Mutating a minibinder against ribosome-binding factor A

The target is ribosome-binding factor A from Verrucomicrobiae.

Target sequence: MPNLRQFRVRELLKREIGEILRREIPVETAGLVSVHDVILSNDLKSATVFVGILGSTEQKKHTEKLLHQLQPRIRGQLSKGVVLKYTPRLRFKVDDSVAEGDRVLRILDEIEKDLPQE

Starting binder sequence: SNKSEVKKAILKAVYSDDGKTVFIHIYAEFIDPDGEPMTYDSLFEVPTSDPAYDRILEAIERIRRRMQ

Here is the predicted structure of the unmutated complex.
């Protein structure tokens, strides 16, 4: 069974971060940006945000740099928009998946990479 | 600076009645690079026509073998 508390917080963060990115990142300079997934720590103090970017190679590079630069501002806006005990630290990773299957593969690859050796 | 470490992974694949969709449940417990324990728990709907479909099944099988 899914963990309902973590699932609810994750879905809230996906929606709120997605709205913030739409306001902060104009499509014409950065391409279309979407939040594909959020991985949240059990104590809710940190989150890795997987972001999909649809655009040219140059737009993708620009947007990746911009997400890094805007992280504190995005976190500040997140703290104003959600009711959480802690606003998580955000770490953005660009997710190159285009279809739902590619997104699943990305997650499975991350799990496989992090399995114990042997 | 340290690598994440997966402590537990449970992966399920369940097909729709018509066989055209696979529902994939990914559950994992891991320690992130900052040393924080994390839980990942999500459900996906993937058409069996998805170009990644075969690779998904292969990855699930590889992970299951290593977690036994």
């Amino acid at each position: 069974m899914p963990n309902l508390r973590q699932f609810r917080v994750r879905e809230l963060l996906k929606r709120e971060i997605g709205e913030i990115l739409r306001r902060e990142i104009p499509v014409e300079t950065a391409g279309l940006v979407s939040v594909h997934d959020v991985i949240l720590s059990n104590d809710l103090k940190s989150a890795t945000v997987f972001v999909g970017i649809l655009g040219s190679t140059e737009q993708k590079k620009h947007t990746e740099k911009l997400l890094h630069q805007l992280q504190p501002r995005i976190r500040g806006q997140l703290s104003k928009g959600v009711v959480l005990k802690y606003t998580p630290r955000l770490r953005f990773k660009v997710d190159d998946s285009v279809a739902e299957g590619d997104r699943v593969l990305r997650i499975l690859d991350e799990i496989e990479k992090d399995l114990p050796q042997e | 600076s340290n690598k994440s470490e997966v402590k537990k992974a449970i992966l399920k694949a369940v097909y729709s009645d018509d066989g055209k969709t696979v529902f994939i449940h990914i559950y994992a417990e891991f320690i992130d690079p900052d040393g924080e324990p994390m839980t990942y728990d999500s459900l996906f709907e993937v058409p069996t026509s998805d170009p990644a479909y075969d690779r998904i099944l292969e990855a699930i099988e590889r992970i299951r073998r290593r977690m036994q």

All structures and binding changes here are computed, not measured, and reflect how a model judges each variant's interface.

Problem 1. Binder Tyr40, on strand 3, hydrogen-bonds to target Asp37 and rests against target Ile39 and Ile107. What does Tyr40Arg do?

Solution. Predicted binding is improved, and this becomes the best design so far. Arginine still touches both isoleucines and forms a salt bridge with Asp37. Its long stem and positive tip probably suit this partly greasy, partly acidic patch.

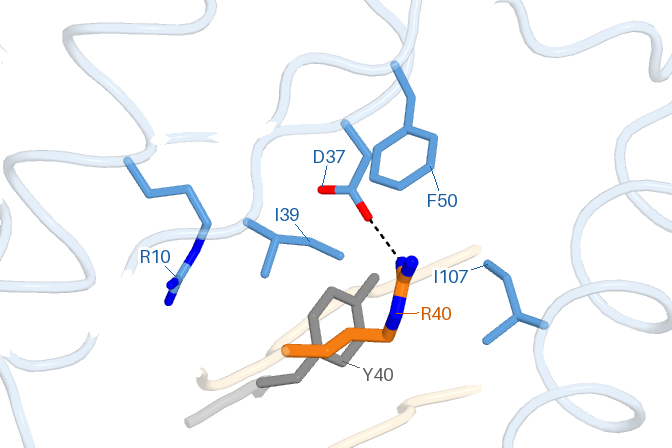
Tyr40Arg near target Asp37, Ile39 and Ile107, with the old side chain gray, the new one orange and target residues blue. Here and below, any dashes link polar atoms that lie close in one sampled model; the description keeps to bonds found in a majority of the models.

Problem 2. Binder Arg40 and Arg62 form salt bridges with target Asp37 and Glu112, respectively. How do Arg40Lys and Arg62Leu fare together?

Solution. The variant is expected to be a far weaker binder than the best design so far, and is dropped. The model cannot place it reliably, and this round cannot separate the mutations' effects.

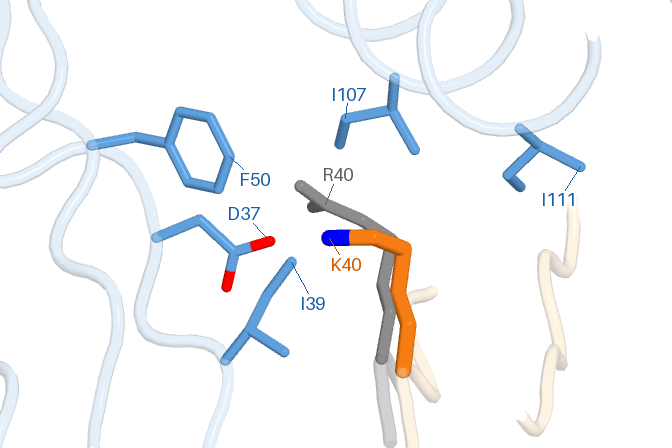
Arg40Lys near target Asp37, Ile39 and Ile107.

Problem 3. Binder Leu43, on strand 3, makes no consistent contact with the target. What follows from Leu43Pro?

Solution. A stronger binder is expected, so Pro43 is kept. Both it and binder Asp41 now touch target Phe7, and the backbone of binder Glu45 hydrogen-bonds to target Glu100. Proline often disrupts strands, but here its ring may hold a useful local shape.

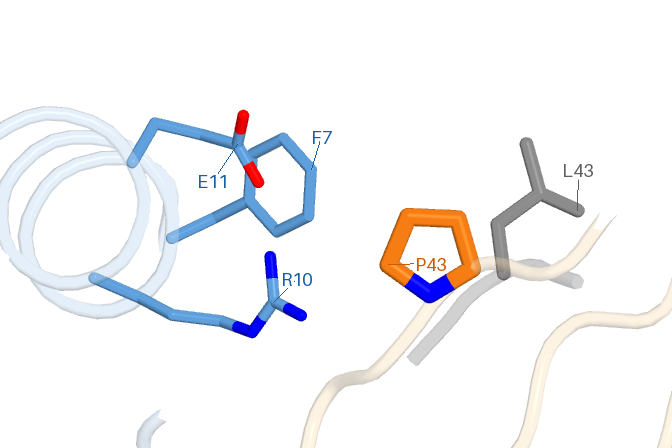
Leu43Pro near target Phe7, Arg10 and Glu11.

Problem 4. On strand 3, binder Thr39 hydrogen-bonds to target Asn42 and, backbone to backbone, Leu40. Binder Asp41 contacts target Phe7 and Arg10. What happens with Thr39Ser and Asp41Thr?

Solution. Predicted binding is greatly reduced, and neither is kept. Thr41 touches target Pro2 and Phe7, but Ser39 only grazes the target. The strand pairing seems to loosen, though either mutation could be responsible.

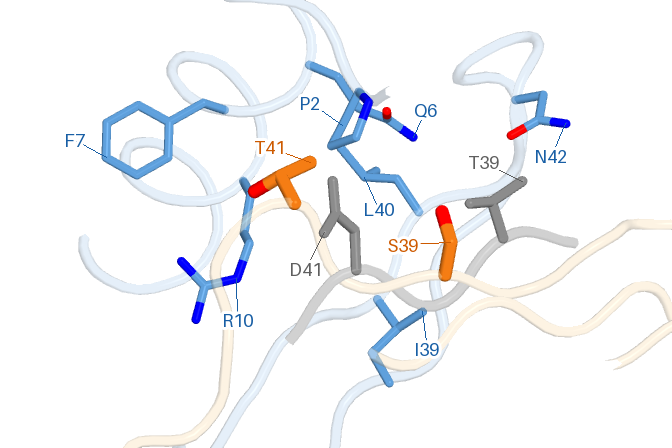
Thr39Ser and Asp41Thr near target Pro2, Phe7, Leu40 and Asn42.

Problem 5. Binder Ser42, on strand 3, hydrogen-bonds to target Asp37. What is the effect of Ser42Thr?

Solution. A much weaker binder is expected, so serine stays. Threonine keeps the bond, but binder Pro43 loses target Phe7 and binder Glu45 loses target Glu100. The added methyl may nudge the strand out of position.

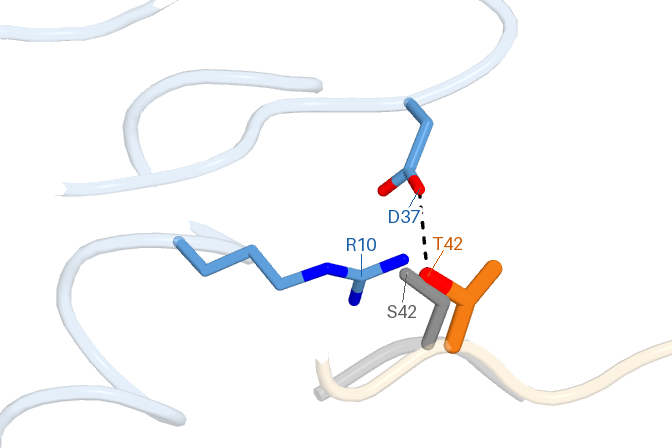
Ser42Thr beside target Arg10 and Asp37.

Problem 6. Ile63, in the binder's helix, lies against target Leu108, Ile111, Glu112 and Leu115. How does Ile63Val compare?

Solution. Predicted binding is essentially unchanged, and isoleucine stays. The shorter valine loses both leucines, while binder Arg62 gains a salt bridge to target Asp109, which may compensate.

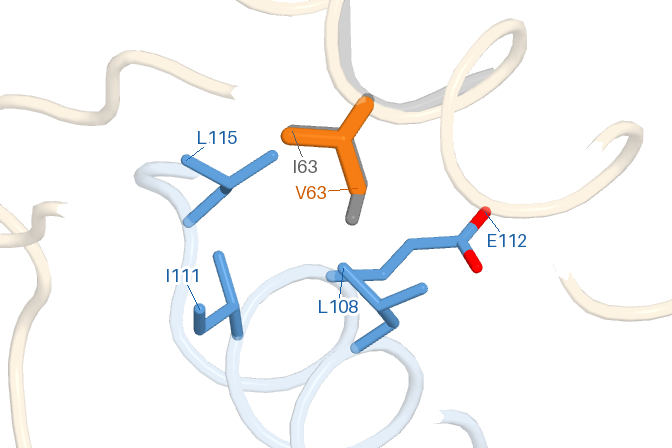
Ile63Val among target Leu108, Ile111, Glu112 and Leu115.

Problem 7. Arg62, in the binder's helix, leans on target Glu112 and pairs with its charge. What does Arg62Ser do?

Solution. Predicted binding falls sharply, so arginine remains. No dependable bound arrangement emerges. Serine is short and neutral, so losing the salt bridge is a plausible cause.

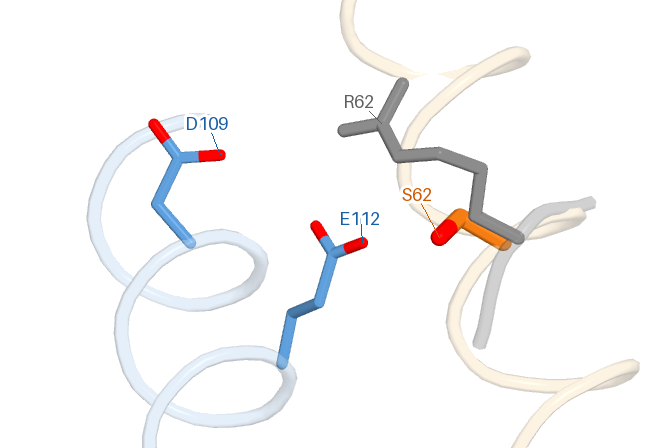
Arg62Ser, laid onto the earlier design's pose, near target Asp109 and Glu112.

Problem 8. Binder Val6, on strand 1, touches target Ile111, Asp114 and Leu115 and shares a backbone hydrogen bond with Asp114. How does Val6Tyr fare?

Solution. Predicted binding is reduced, and valine stays. Tyrosine hydrogen-bonds to target Glu110 but loses Leu115, while binder Ser4 loses Asp114. The ring probably fits this end of the target helix less snugly.

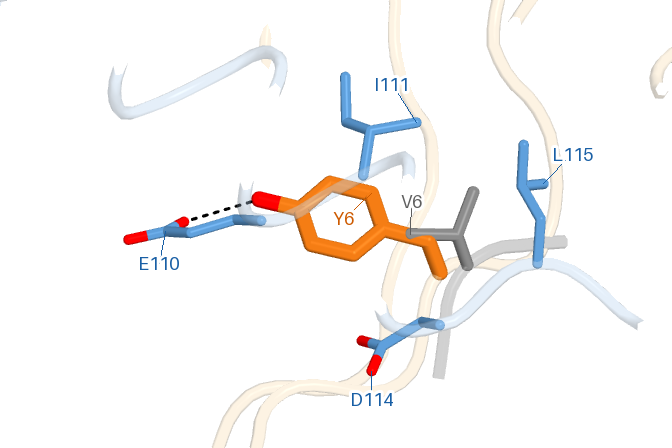
Val6Tyr near target Glu110, Ile111, Asp114 and Leu115.

Problem 9. On strand 3, binder Ser42 bonds to target Asp37, and binder Val46 touches target Glu100 and Gly101. What comes of Ser42Asn with Val46Ile?

Solution. The variant is expected to bind far more weakly and is discarded. Asn42 retains the bond, Ile46 trades Gly101 for target Val104, and binder Asp41 loses target Phe7. Extra bulk at either site may displace the strand.

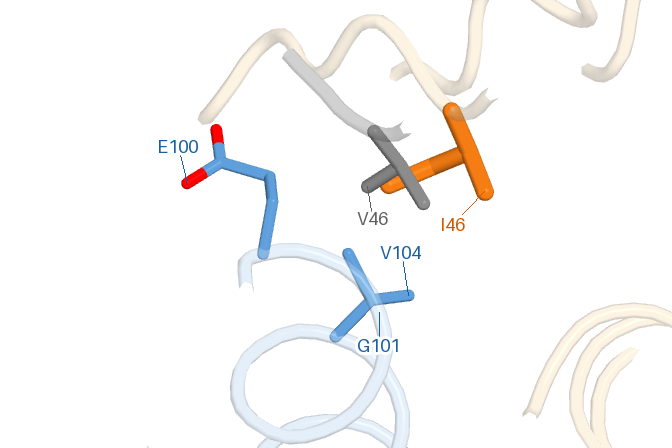
Val46Ile near target Glu100, Gly101 and Val104.

Problem 10. Binder Phe30, on strand 2, rests on target Ile39. What does Phe30Asp do?

Solution. It greatly reduces predicted binding and is dropped. Aspartate finds no lasting partner, the binder shifts, and its Ser4 and Val6 lose contacts around target Asp114. The hydrophobic ring likely helps anchor the binder in a way a small charged group cannot.

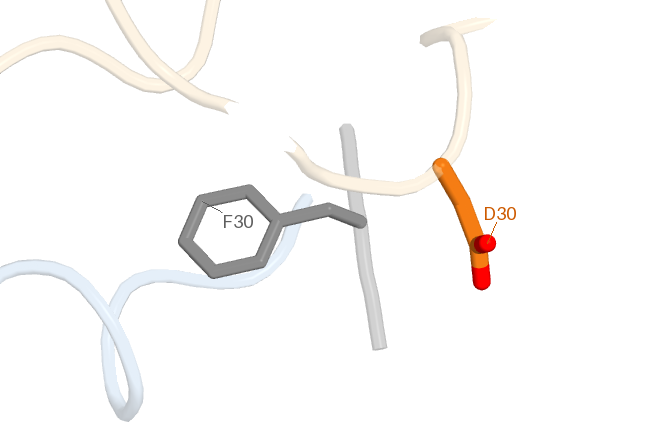
Phe30Asp, with the old binder laid onto the new pose.

Problem 11. Ser42Gly removes the binder side chain that hydrogen-bonds to target Asp37. What is the result?

Solution. Predicted binding is much reduced, so serine stays. The bond disappears, as does the backbone pairing of binder Thr39 with target Leu40. Together with round 5, this suggests the site needs a side chain both small and polar.

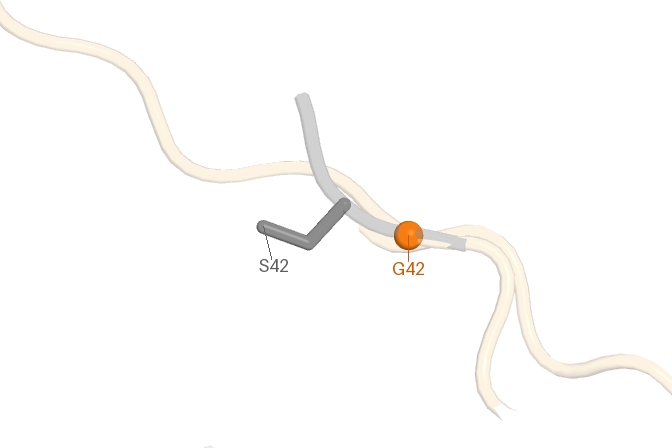
Ser42Gly, with the old binder superimposed on the new pose.

Problem 12. Binder Glu29, on strand 2, has no regular target partner. How does Glu29Trp fare?

Solution. A far weaker binder is expected, and glutamate stays. Tryptophan merely brushes target Ile111 and Asp114. The binder moves, its Val6 loses Ile111, and its Arg40 nears the similarly charged target Arg103. The bulky ring may force a poorer orientation.

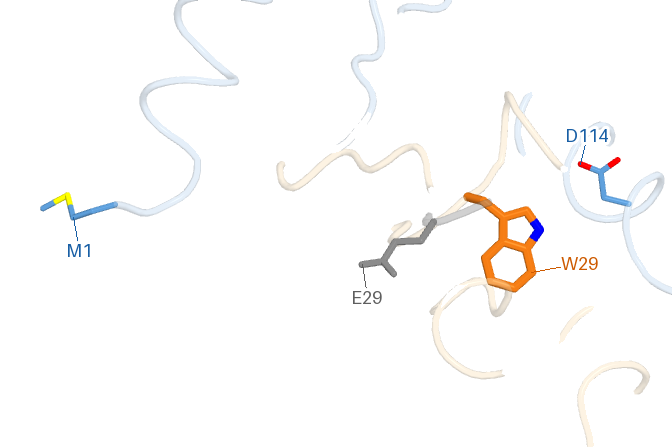
Glu29Trp near target Met1 and Asp114.

Problem 13. In the binder's helix, Ile56 contacts target Gly101, Val104, Leu105 and Leu108, while Ile63 covers the same face from Leu108 to Leu115. What do Ile56Met and Ile63Arg do?

Solution. Predicted binding drops steeply, and both are discarded. The binder's placement is uncertain. Putting a charge against this largely hydrophobic face could be costly, but methionine may also contribute.

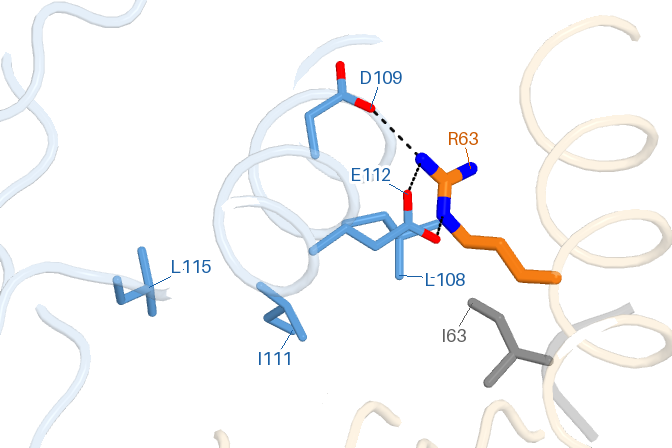
Ile63Arg near target Leu108, Ile111, Glu112 and Leu115.

Problem 14. Binder Ser4, in a loop, touches target Asp114, and binder Ser42 bonds to target Asp37. What follows from Ser4Tyr with Ser42Gln?

Solution. The pair is expected to give a much weaker binder and is dropped. Both contacts persist, but binder Glu36 and Pro37 lose contacts with target Ser41, Asn42 and Ser46. Crowding at position 42 would fit earlier rounds, though this one does not isolate it.

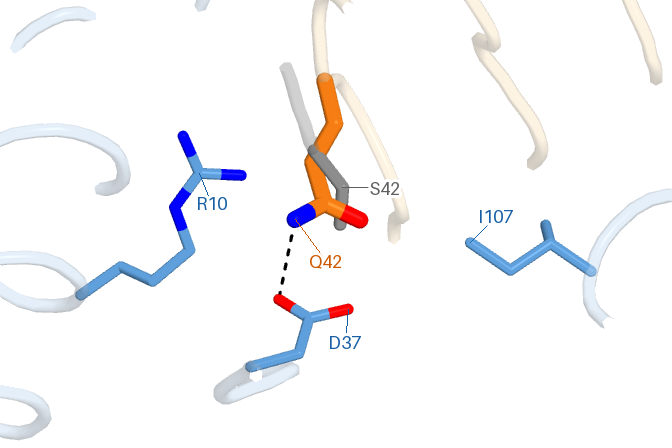
Ser42Gln near target Arg10, Asp37 and Ile107.

Problem 15. Binder Leu11, on strand 1, touches target Leu108, and binder Ile56 lies along the target helix from Gly101 to Leu108. What happens with Leu11Asp and Ile56Tyr?

Solution. Predicted binding is greatly reduced, so neither stays. The model gives no trustworthy complex. A buried aspartate, an oversized tyrosine or both might disturb the hydrophobic packing.

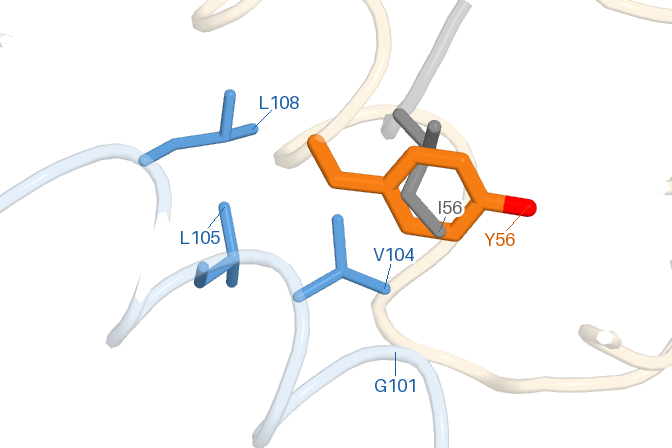
Ile56Tyr near target Gly101, Val104, Leu105 and Leu108.

Problem 16. Binder Asp32, on strand 2, grazes target Arg91, and binder Arg62 forms a salt bridge with target Glu112. How do Asp32Thr and Arg62Met fare?

Solution. Far weaker binding is predicted, and both are dropped. Thr32 has no lasting contact, and Met62 touches Glu112 without pairing charges. Binder Arg66 takes up that bridge, apparently without making up the loss. This fits round 7, though Asp32Thr may matter too.

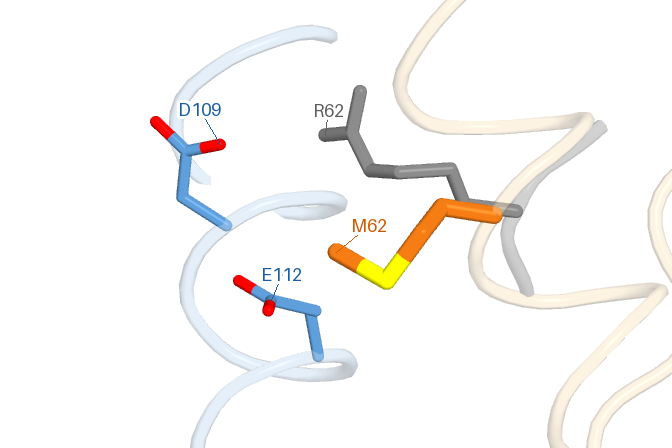
Arg62Met near target Asp109 and Glu112.

Problem 17. Binder Thr39 hydrogen-bonds with target Leu40 and Asn42, and binder Asp41 contacts target Phe7 and Arg10. What do Thr39Ile and Asp41Asn do?

Solution. Predicted binding is greatly improved, and both join the best design so far. Ile39 keeps the Leu40 backbone pairing and nestles against target Gln6 and Asn42. Asn41 adds hydrogen bonds to Gln6 and the backbone of target Pro2 and Asn3, while binder His25 and Tyr27 also engage the target's N-terminus. Unlike aspartate, asparagine has a side chain that donates hydrogen bonds, and isoleucine offers more packing surface than threonine. Either or both may explain the gain.

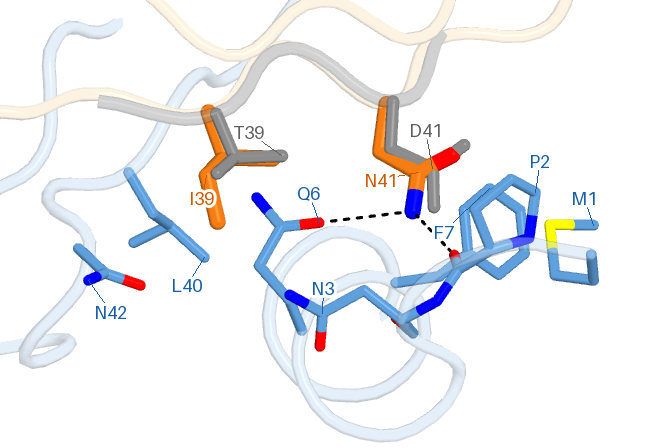
Thr39Ile and Asp41Asn near target Pro2, Asn3, Gln6, Phe7, Leu40 and Asn42.

Problem 18. Binder Phe44, on strand 3, sits against target Glu100, Arg103, Val104 and Ile107. What is the effect of Phe44Arg?

Solution. A much weaker binder is expected, so phenylalanine stays. Arginine forms salt bridges with target Asp37 and Glu100 but loses Ile107 and approaches target Arg10 and Arg103. Repulsion and lost hydrophobic packing probably outweigh the new bridges.

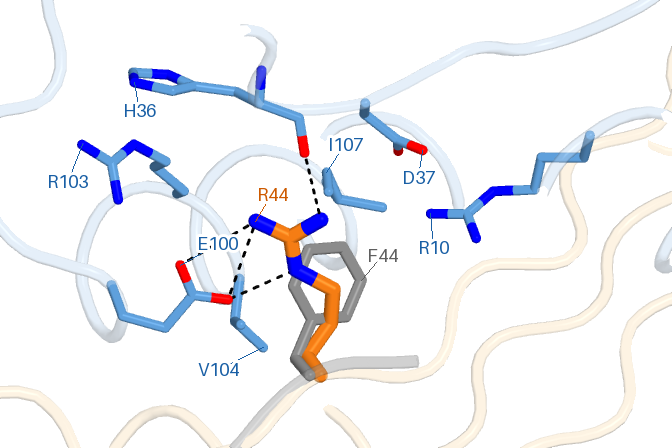
Phe44Arg near target Arg10, Asp37, Glu100, Arg103 and Val104.

The best design overall comes from round 17 and carries Thr39Ile, Tyr40Arg, Asp41Asn and Leu43Pro. It is expected to be a far stronger binder than the starting design.

Final binder sequence: SNKSEVKKAILKAVYSDDGKTVFIHIYAEFIDPDGEPMIRNSPFEVPTSDPAYDRILEAIERIRRRMQ

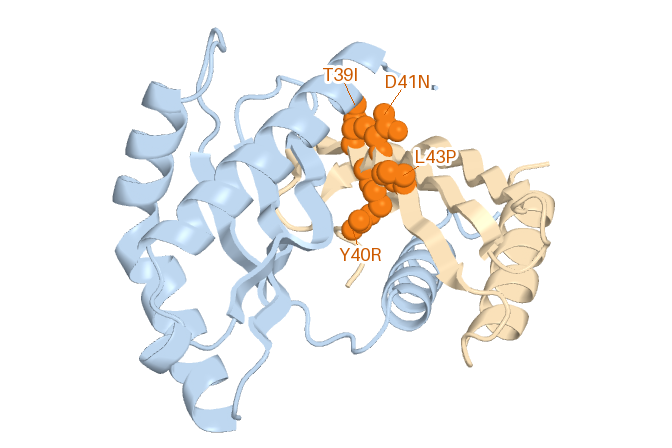
The final complex, with the target pale blue, the binder pale orange and side chains that differ from the start as orange spheres.

The predictions favor a binder that covers the target helix from Val104 toward Leu115 with fitted hydrophobic side chains: Val6, Leu11, Phe44, Ile56, and isoleucine or valine at 63. They also favor binder Phe30 against target Ile39, and arginines at binder positions 40 and 62 facing target Asp37 and Glu112. Along binder strand 3, they prefer intact backbone pairing with target Leu40, a small polar Ser42, and Pro43 with the Ile39 and Asn41 pair reaching the target's N-terminal region.

The same predictions argue against charges at binder positions 30 and 44, large rings at 6 and 29, removing the charge at 62, and enlarging or deleting the side chain at 42. In these models, a new hydrogen bond or salt bridge does not necessarily repay the packing it disturbs.